Reading side-chain swaps in a minibinder for a DUF493 protein

The surface this binder covers runs across the strands of a bacterial DUF493 domain-containing protein and onto a neighboring helix and the end of the chain. It mixes hydrophobic patches with positively charged side chains. Every structure here is computed, and every verdict on binding comes from those models, not from measurement.

Target: MNKENNINKAPNPEEFYKKLHTQLEDHHNFPEDYTFKFIIENNPSLLTDIYKVFDETKNTFSTRESSNGKYISCTIVAFVLDAEHVIRLYKETAKIDGVIML

Starting binder, 70 residues: PPESLRELIEVELDGFDDEGLFEFAEYVTPVLSHPDQPAETTELVKRELERVARRRGNPRLTRRIARVLQ

Co-folded model of the target and the binder:
Amino acid sequence: MNKENNINKAPNPEEFYKKLHTQLEDHHNFPEDYTFKFIIENNPSLLTDIYKVFDETKNTFSTRESSNGKYISCTIVAFVLDAEHVIRLYKETAKIDGVIML
Amino acid sequence: PPESLRELIEVELDGFDDEGLFEFAEYVTPVLSHPDQPAETTELVKRELERVARRRGNPRLTRRIARVLQ
């Protein structure tokens, strides 16, 4: 019964991020460029909020609009120092309402 | 979920190659299951990921991704 995620209990945020940390270290050799992808409603305020989270990094920031212009995807290729840096950026972005993390 | 949102997710996932798509499924899934993200959003992304994988005509890739997302 390794499938206890169907029990619908809220995960402990610290345990969630510890698992993510391990997976990042298994797949990456930091420091390196890391690609973040987010989707938001087409709202300049939300876009600015994401931009500010990543302003601390050396990054390339690009966007794509949905066909009807209601949504924007943000692709950010940021130079990150370690798995903890990636996780901190995810945590800060998660504070922005309505951000979909890809 | 709005069709335009689904379409945008699909386009972004189509940009990965096969191994990138699997790696996205394997380690980004914990981020997609973040406690503060609505379960409906997480399920939408998982569904589109499986759909994109199936379109590539690689049954092994499709099964690997489905297994990780379960």

Each trial makes its swaps in the binder and is compared with the running best, initially the starting design.

1. Q: What would you expect P2F with I9V to do to binding? A: Weaken it, the prediction says. Binder Pro2 rests against target Tyr71, whereas phenylalanine finds no lasting partner. The shorter Val9 only grazes target Ile39, which Ile9 covers. Either loss could be responsible, and neither swap is kept.

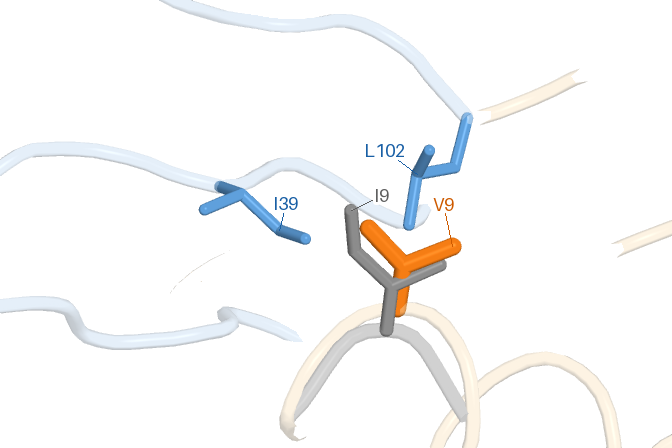
I9V near target Ile39 and Leu102, with the old side chain gray, the new one orange and target residues blue. The close-ups each come from a single predicted structure, whose polar contacts are dashed; only those that persist from model to model count as bonds in the text.

2. Q: Does P30F improve binding, or is it a liability? A: It improves predicted binding and enters the running best. In the binder's second helix, Pro30 meets target Phe16 and Gln23; phenylalanine meets target Pro11 and Phe16. A larger hydrophobic side chain plausibly suits this patch, and removing proline may also favor the helix.

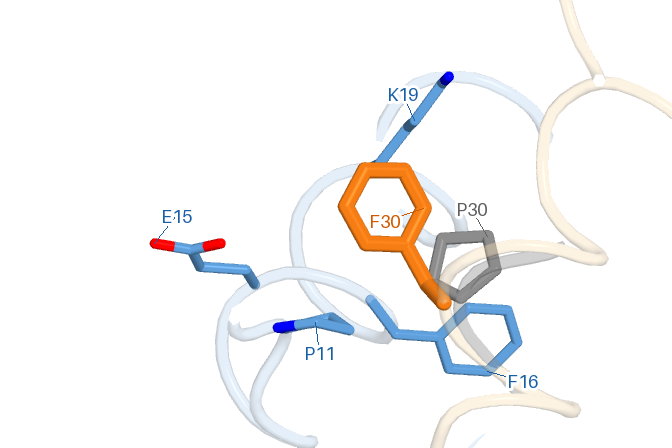
P30F near target Pro11, Phe16 and Lys19, with the old binder laid onto the new pose.

3. Q: Should I expect E12K, F30L and L69M to leave binding intact? A: Expect a large change for the worse, with no reliable placement of the binder. Binder Glu12 forms salt bridges with target Lys37 and Arg64, so lysine would bring like charges together. That is a likely cause, but position 30 also loses its ring. Binder Leu69 lies off the interface.

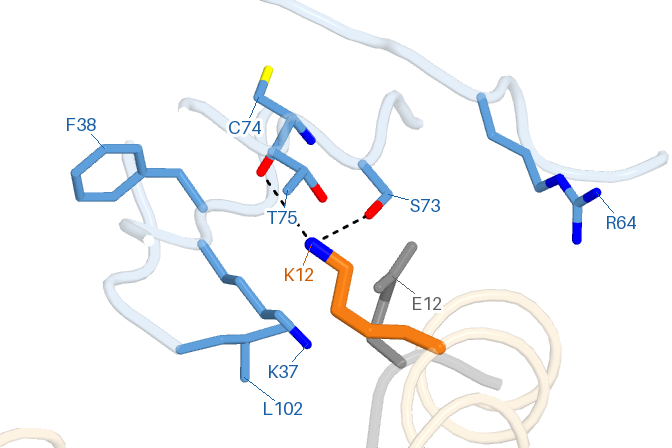
E12K near target Lys37, Arg64 and Ser73.

4. Q: Is S33D harmful or helpful to the complex? A: Neither; it is predicted to be roughly neutral and is not kept. Binder Ser33 touches target Pro11, while aspartate just brushes target Phe16. The serine's contact seems to matter little.

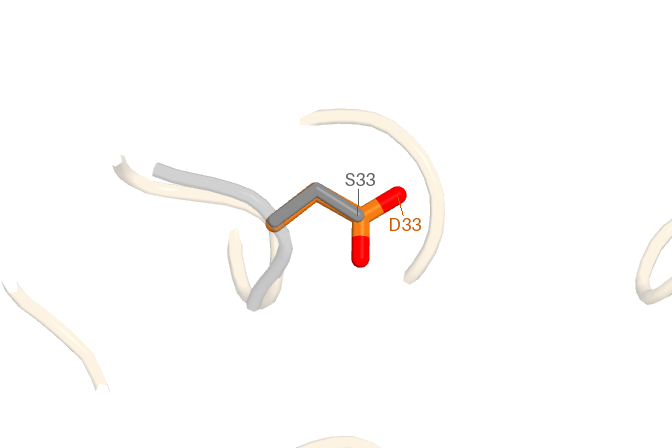
S33D, with the old binder laid onto the new pose and no target residue close enough to draw.

5. Q: What might E12Q, V68F and Q70D do to binding strength? A: Weaken it greatly, in the model. Binder Gln12 hydrogen-bonds to target Lys37, Thr75 and nearby backbone, but cannot form the glutamate's salt bridges. Binder positions 68 and 70 stay clear of the target. Lost charge is the natural suspect, though the other swaps could affect the fold.

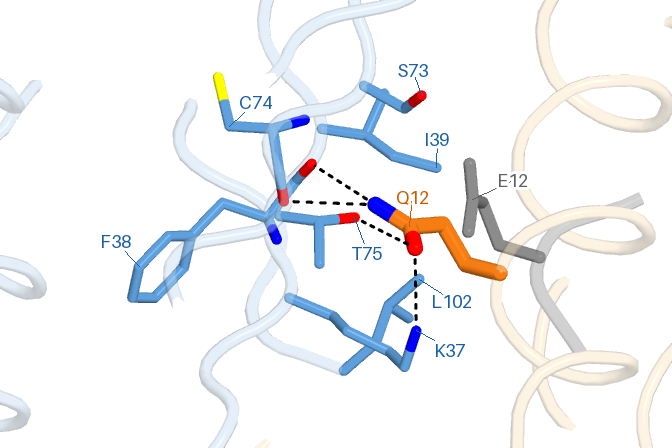
E12Q near target Lys37, Ile39, Ser73 and Thr75.

6. Q: Is L69M alone an improvement or a liability? A: Neither; predicted binding is about the same, and leucine stays. Neither side chain, in the binder's fourth helix, holds a target contact. This points to the other swaps as the trouble in trial 3.

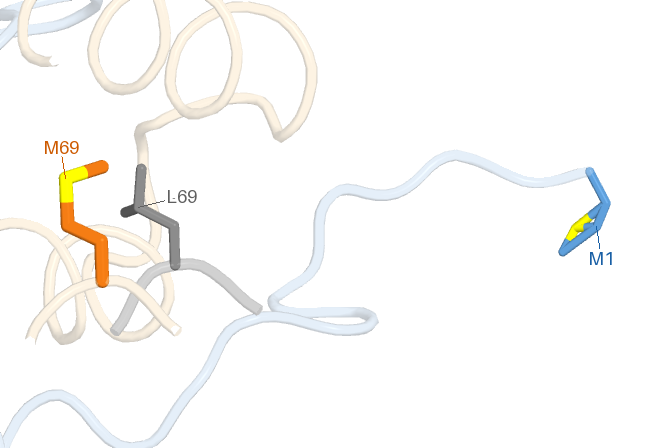
L69M with target Met1.

7. Q: Should L8N leave binding intact, or change it? A: Change it, much for the worse: the prediction no longer settles on a binding position. Leu8, on the binder's first helix, nestles among target Ile39, Arg64, Ser66, Tyr71, Ile72 and Ser73. Burying a polar amide there is probably costly.

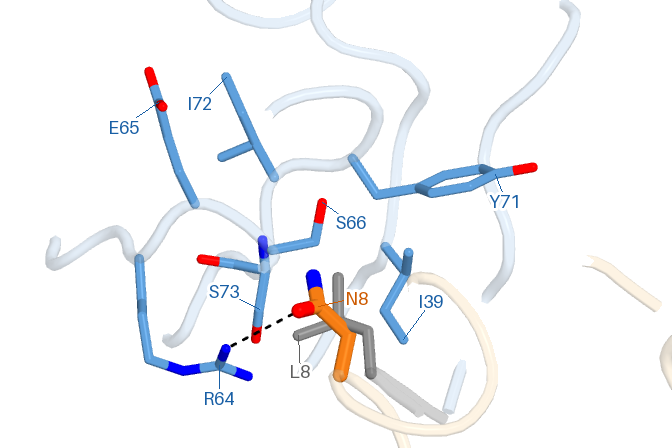
L8N near target Ile39, Arg64, Tyr71 and Ser73.

8. Q: Are E7V, L8Y and E12Q together harmful or helpful? A: Very harmful, by prediction, leaving no dependable model of the complex. Valine cannot make binder Glu7's hydrogen bond to target Ser67, tyrosine may crowd Leu8's site, and glutamine removes Glu12's charge. The blame cannot be divided.

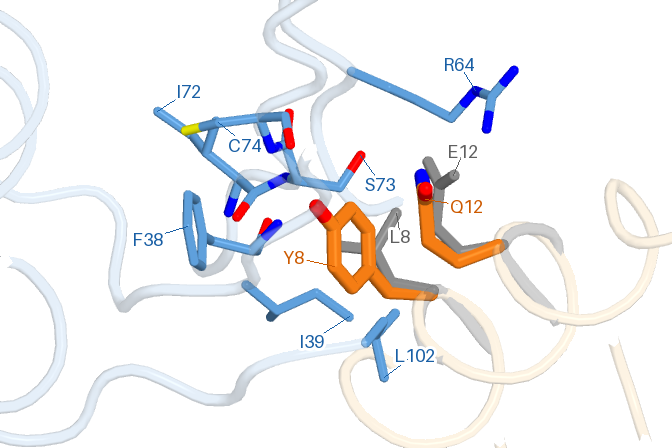
L8Y and E12Q near target Ile39, Arg64 and Ser73, with the variant laid onto the earlier pose.

9. Q: What would you expect from E19H, E26Q and F30I? A: Probably little change in modelled binding, so none is kept. Binder position 19 is off the interface, and position 26 loses only a faint touch on target Gln23. Binder Ile30 keeps target Phe16 and trades target Pro11 for Lys19, suggesting that a ring is not essential here.

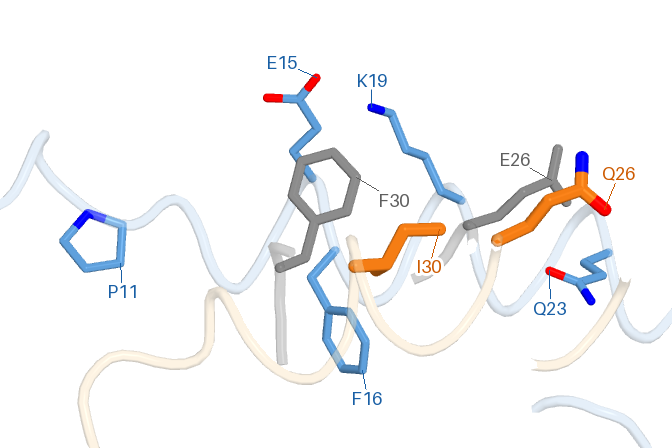
F30I and E26Q near target Pro11, Phe16, Lys19 and Gln23.

10. Q: Do L5W, F24Y and H34M improve binding, or are they a liability? A: They are a large predicted liability. Binder Trp5 adds target Ile39 to the leucine's partners, Tyr71 and Ile100. Binder Tyr24 still meets target Leu102, and binder Met34 reaches target Phe16, Tyr17 and Tyr90. These gains do not explain the result, but the binder shifts, perhaps to accommodate the added bulk.

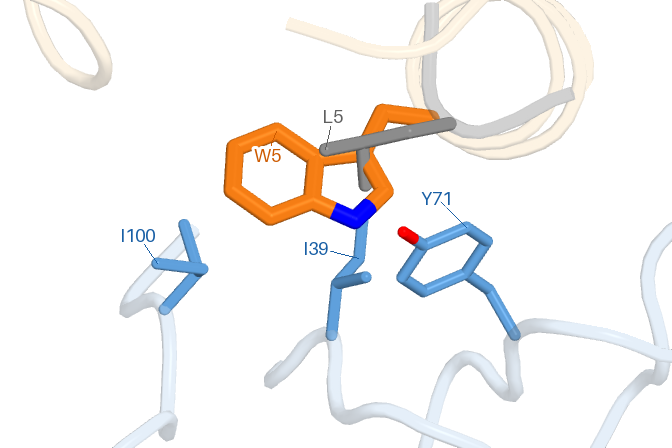
L5W near target Ile39, Tyr71 and Ile100.

11. Q: Should I expect E12H to preserve binding or alter it? A: Expect it to become far worse, with the binder's position uncertain. Histidine cannot replace glutamate's salt bridges to target Lys37 and Arg64. This lone swap, alongside the lysine and glutamine variants, suggests that binder position 12 needs its negative charge.

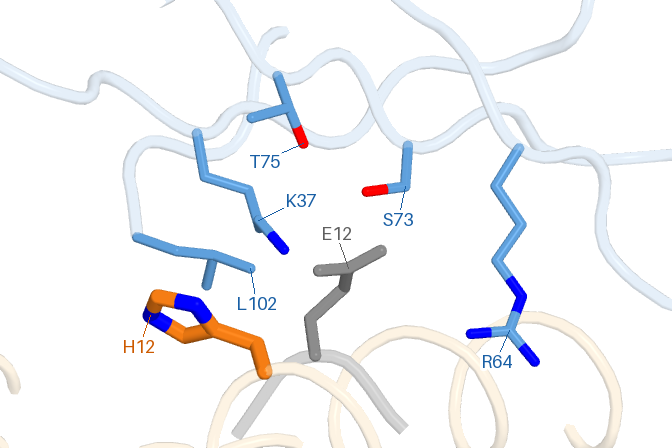
E12H near target Lys37, Arg64 and Ser73.

12. Q: Is L8T harmful or helpful to the complex? A: Harmful, in the prediction, though less so than asparagine. Of the leucine's partners, binder Thr8 retains only target Ile39. It appears too short and polar to fill the site, and new contacts elsewhere do not compensate.

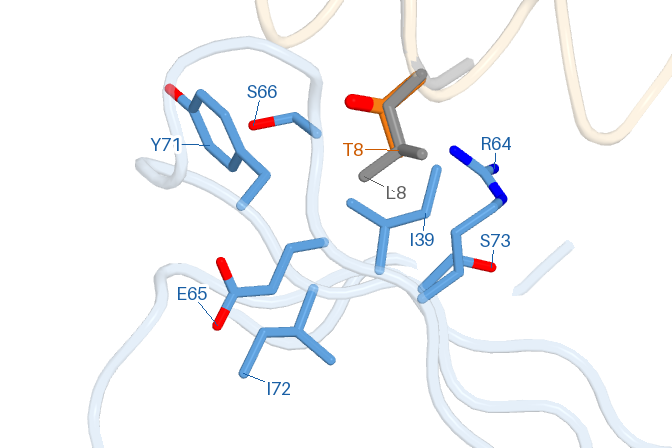
L8T near target Ile39, Arg64, Tyr71 and Ser73.

13. Q: What would G15E with V31L do to binding, if anything? A: Probably strengthen it, by the model, and both join the running best. Binder Gly15 makes no contact, whereas glutamate forms salt bridges with target Lys37 and Arg64. Binder Leu31 reaches target Tyr90, where valine met target Phe16. Either the charge pairing or the longer hydrophobic side chain could account for the gain.

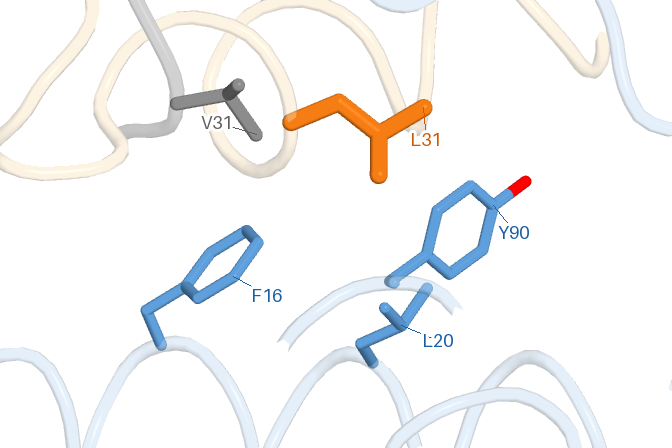
V31L near target Phe16, Leu20 and Tyr90.

14. Q: Do E15W, P35M and Q37W help binding or hinder it? A: They hinder it severely in the prediction, which yields no trustworthy arrangement. Binder position 15 loses its salt bridges. In a binder loop, Pro35 has no firm target contact and Gln37 skims target Val99, Ile100 and Met101. Lost charge, crowding or a disturbed loop could each contribute.

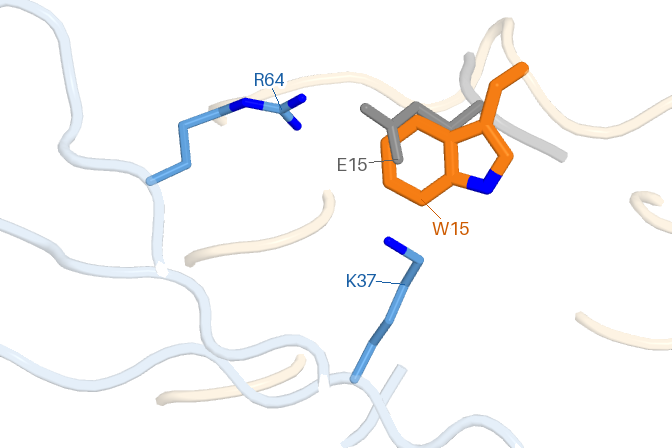
E15W near target Lys37 and Arg64, with the variant laid onto the earlier pose.

15. Q: Should Y27Q leave binding as it is, or change it? A: Change it for the better, as modelled, and it is carried forward. Binder Tyr27 leans on target Leu20 and Gln23, while glutamine makes only glancing contacts. Binder Val28 and Leu31 now reach target Leu102, and binder Leu5 reaches target Ile39, although binder Glu15 loses target Lys37. Removing the ring may let the neighbors settle closer.

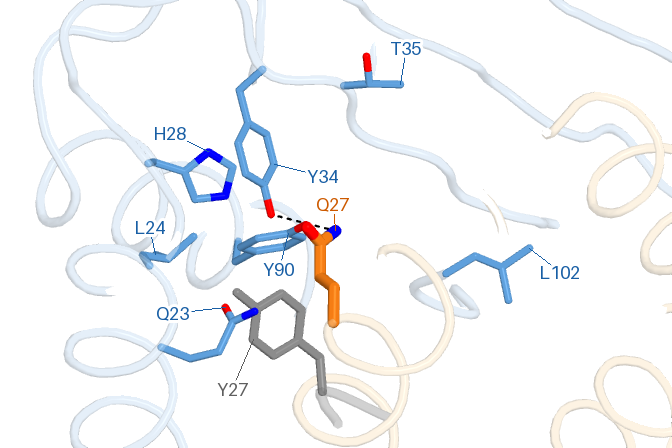
Y27Q near target Gln23, Tyr34, Tyr90 and Leu102.

16. Q: Is L8I harmful or helpful? A: Neither; it is predicted to be roughly neutral, so the running best stands. Binder Ile8 occupies much the same site, trading target Arg64 for Glu65. Similar size and hydrophobicity probably explain why it is tolerated.

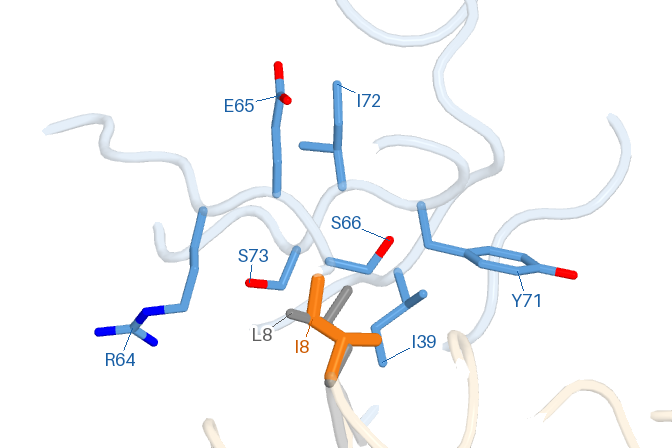
L8I near target Ile39, Arg64, Glu65 and Tyr71.

17. Q: What would you expect L8I, V11A and T41V to do together? A: Strengthen predicted binding, and all three enter the running best. Binder Ile8 now touches both target Arg64 and Glu65. Binder Ala11 keeps target Arg64, and binder Val41 offers target Ile100 a more hydrophobic partner than threonine. Neighboring binder Thr42 gains target Ile7. Since L8I alone is neutral, the gain presumably involves one or both of the other swaps.

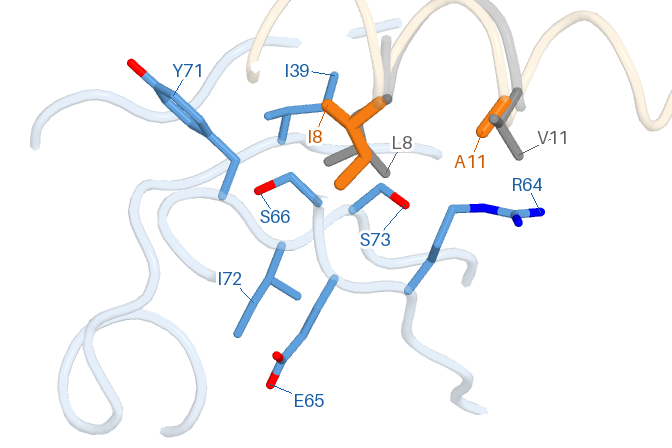
L8I and V11A near target Ile39, Arg64, Glu65 and Tyr71.

18. Q: Does F24L improve binding, or is it a liability? A: It is a large liability, by prediction. Both side chains touch target Leu102, so the direct contact explains little. However, binder Val28 loses target Leu102, binder Leu5 loses target Ile39, and binder Glu15 sits less snugly against target Arg64. The ring may brace the binder's first two helices.

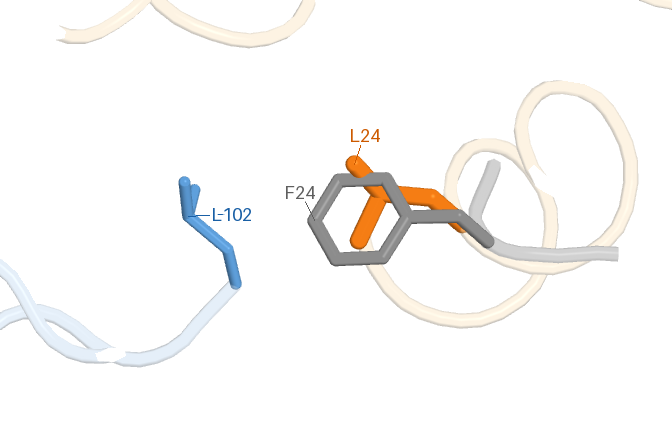
F24L near target Leu102, with the old binder laid onto the new pose.

19. Q: Should I expect F16L, S33Q and T42A to leave binding intact? A: Yes, it is computed to be about the same, and none is kept. Binder position 16 loses target Lys37, and position 42 loses target Ile7 and Lys9. Binder Gln33 gives up a backbone hydrogen bond to target Ala10 but meets target Phe16. Gains nearby, including a hydrogen bond from binder Gln27 to target Tyr34, may offset the losses.

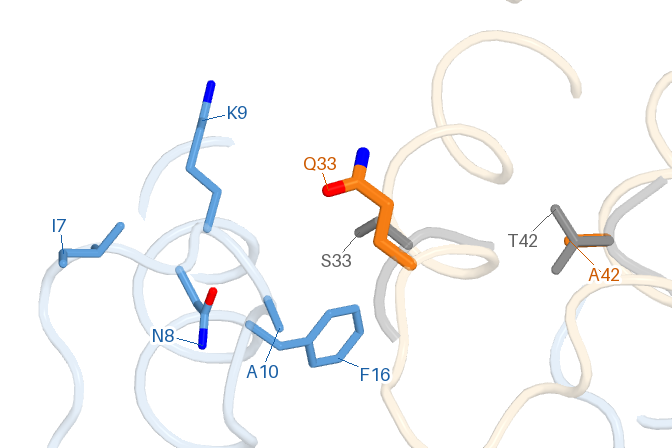
S33Q and T42A near target Ile7, Lys9, Ala10 and Phe16.

The overall best comes from trial 17 and carries L8I, V11A, G15E, Y27Q, P30F, V31L and T41V. Its interface is modelled with confidence, and its predicted binding is far better than the starting design's.

Final binder: PPESLREIIEAELDEFDDEGLFEFAEQVTFLLSHPDQPAEVTELVKRELERVARRRGNPRLTRRIARVLQ

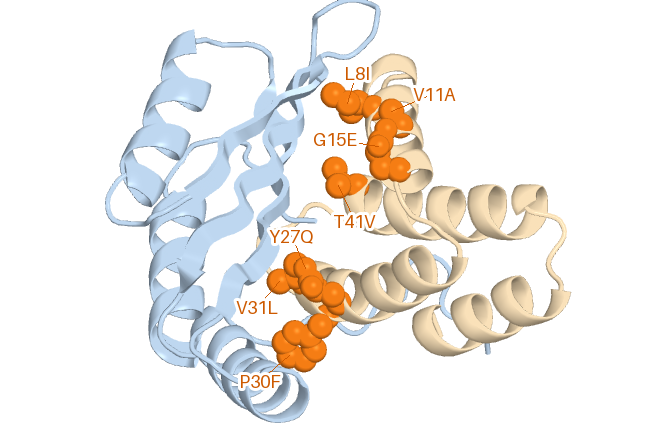
The final complex, with the target pale blue, the binder pale orange and side chains that differ from the start as orange spheres.

What does this target want from a binder? On the binder's first helix, the predictions favor leucine or isoleucine at position 8, set between target Ile39 and Tyr71, and glutamate at 12, facing target Lys37 and Arg64. On the second helix, they favor phenylalanine at 24 beside target Leu102, glutamine over tyrosine at 27, and a sizeable hydrophobic side chain at 30 against target Phe16. Binder Glu15 with Leu31, and Ala11 with Val41, are favored too, though only as parts of combinations.

The predictions argue against polar side chains at binder position 8, losing the negative charge at 12, and shrinking 24 to leucine. Combinations that add tryptophan at the interface also fare badly, so extra contacts alone are a poor guide.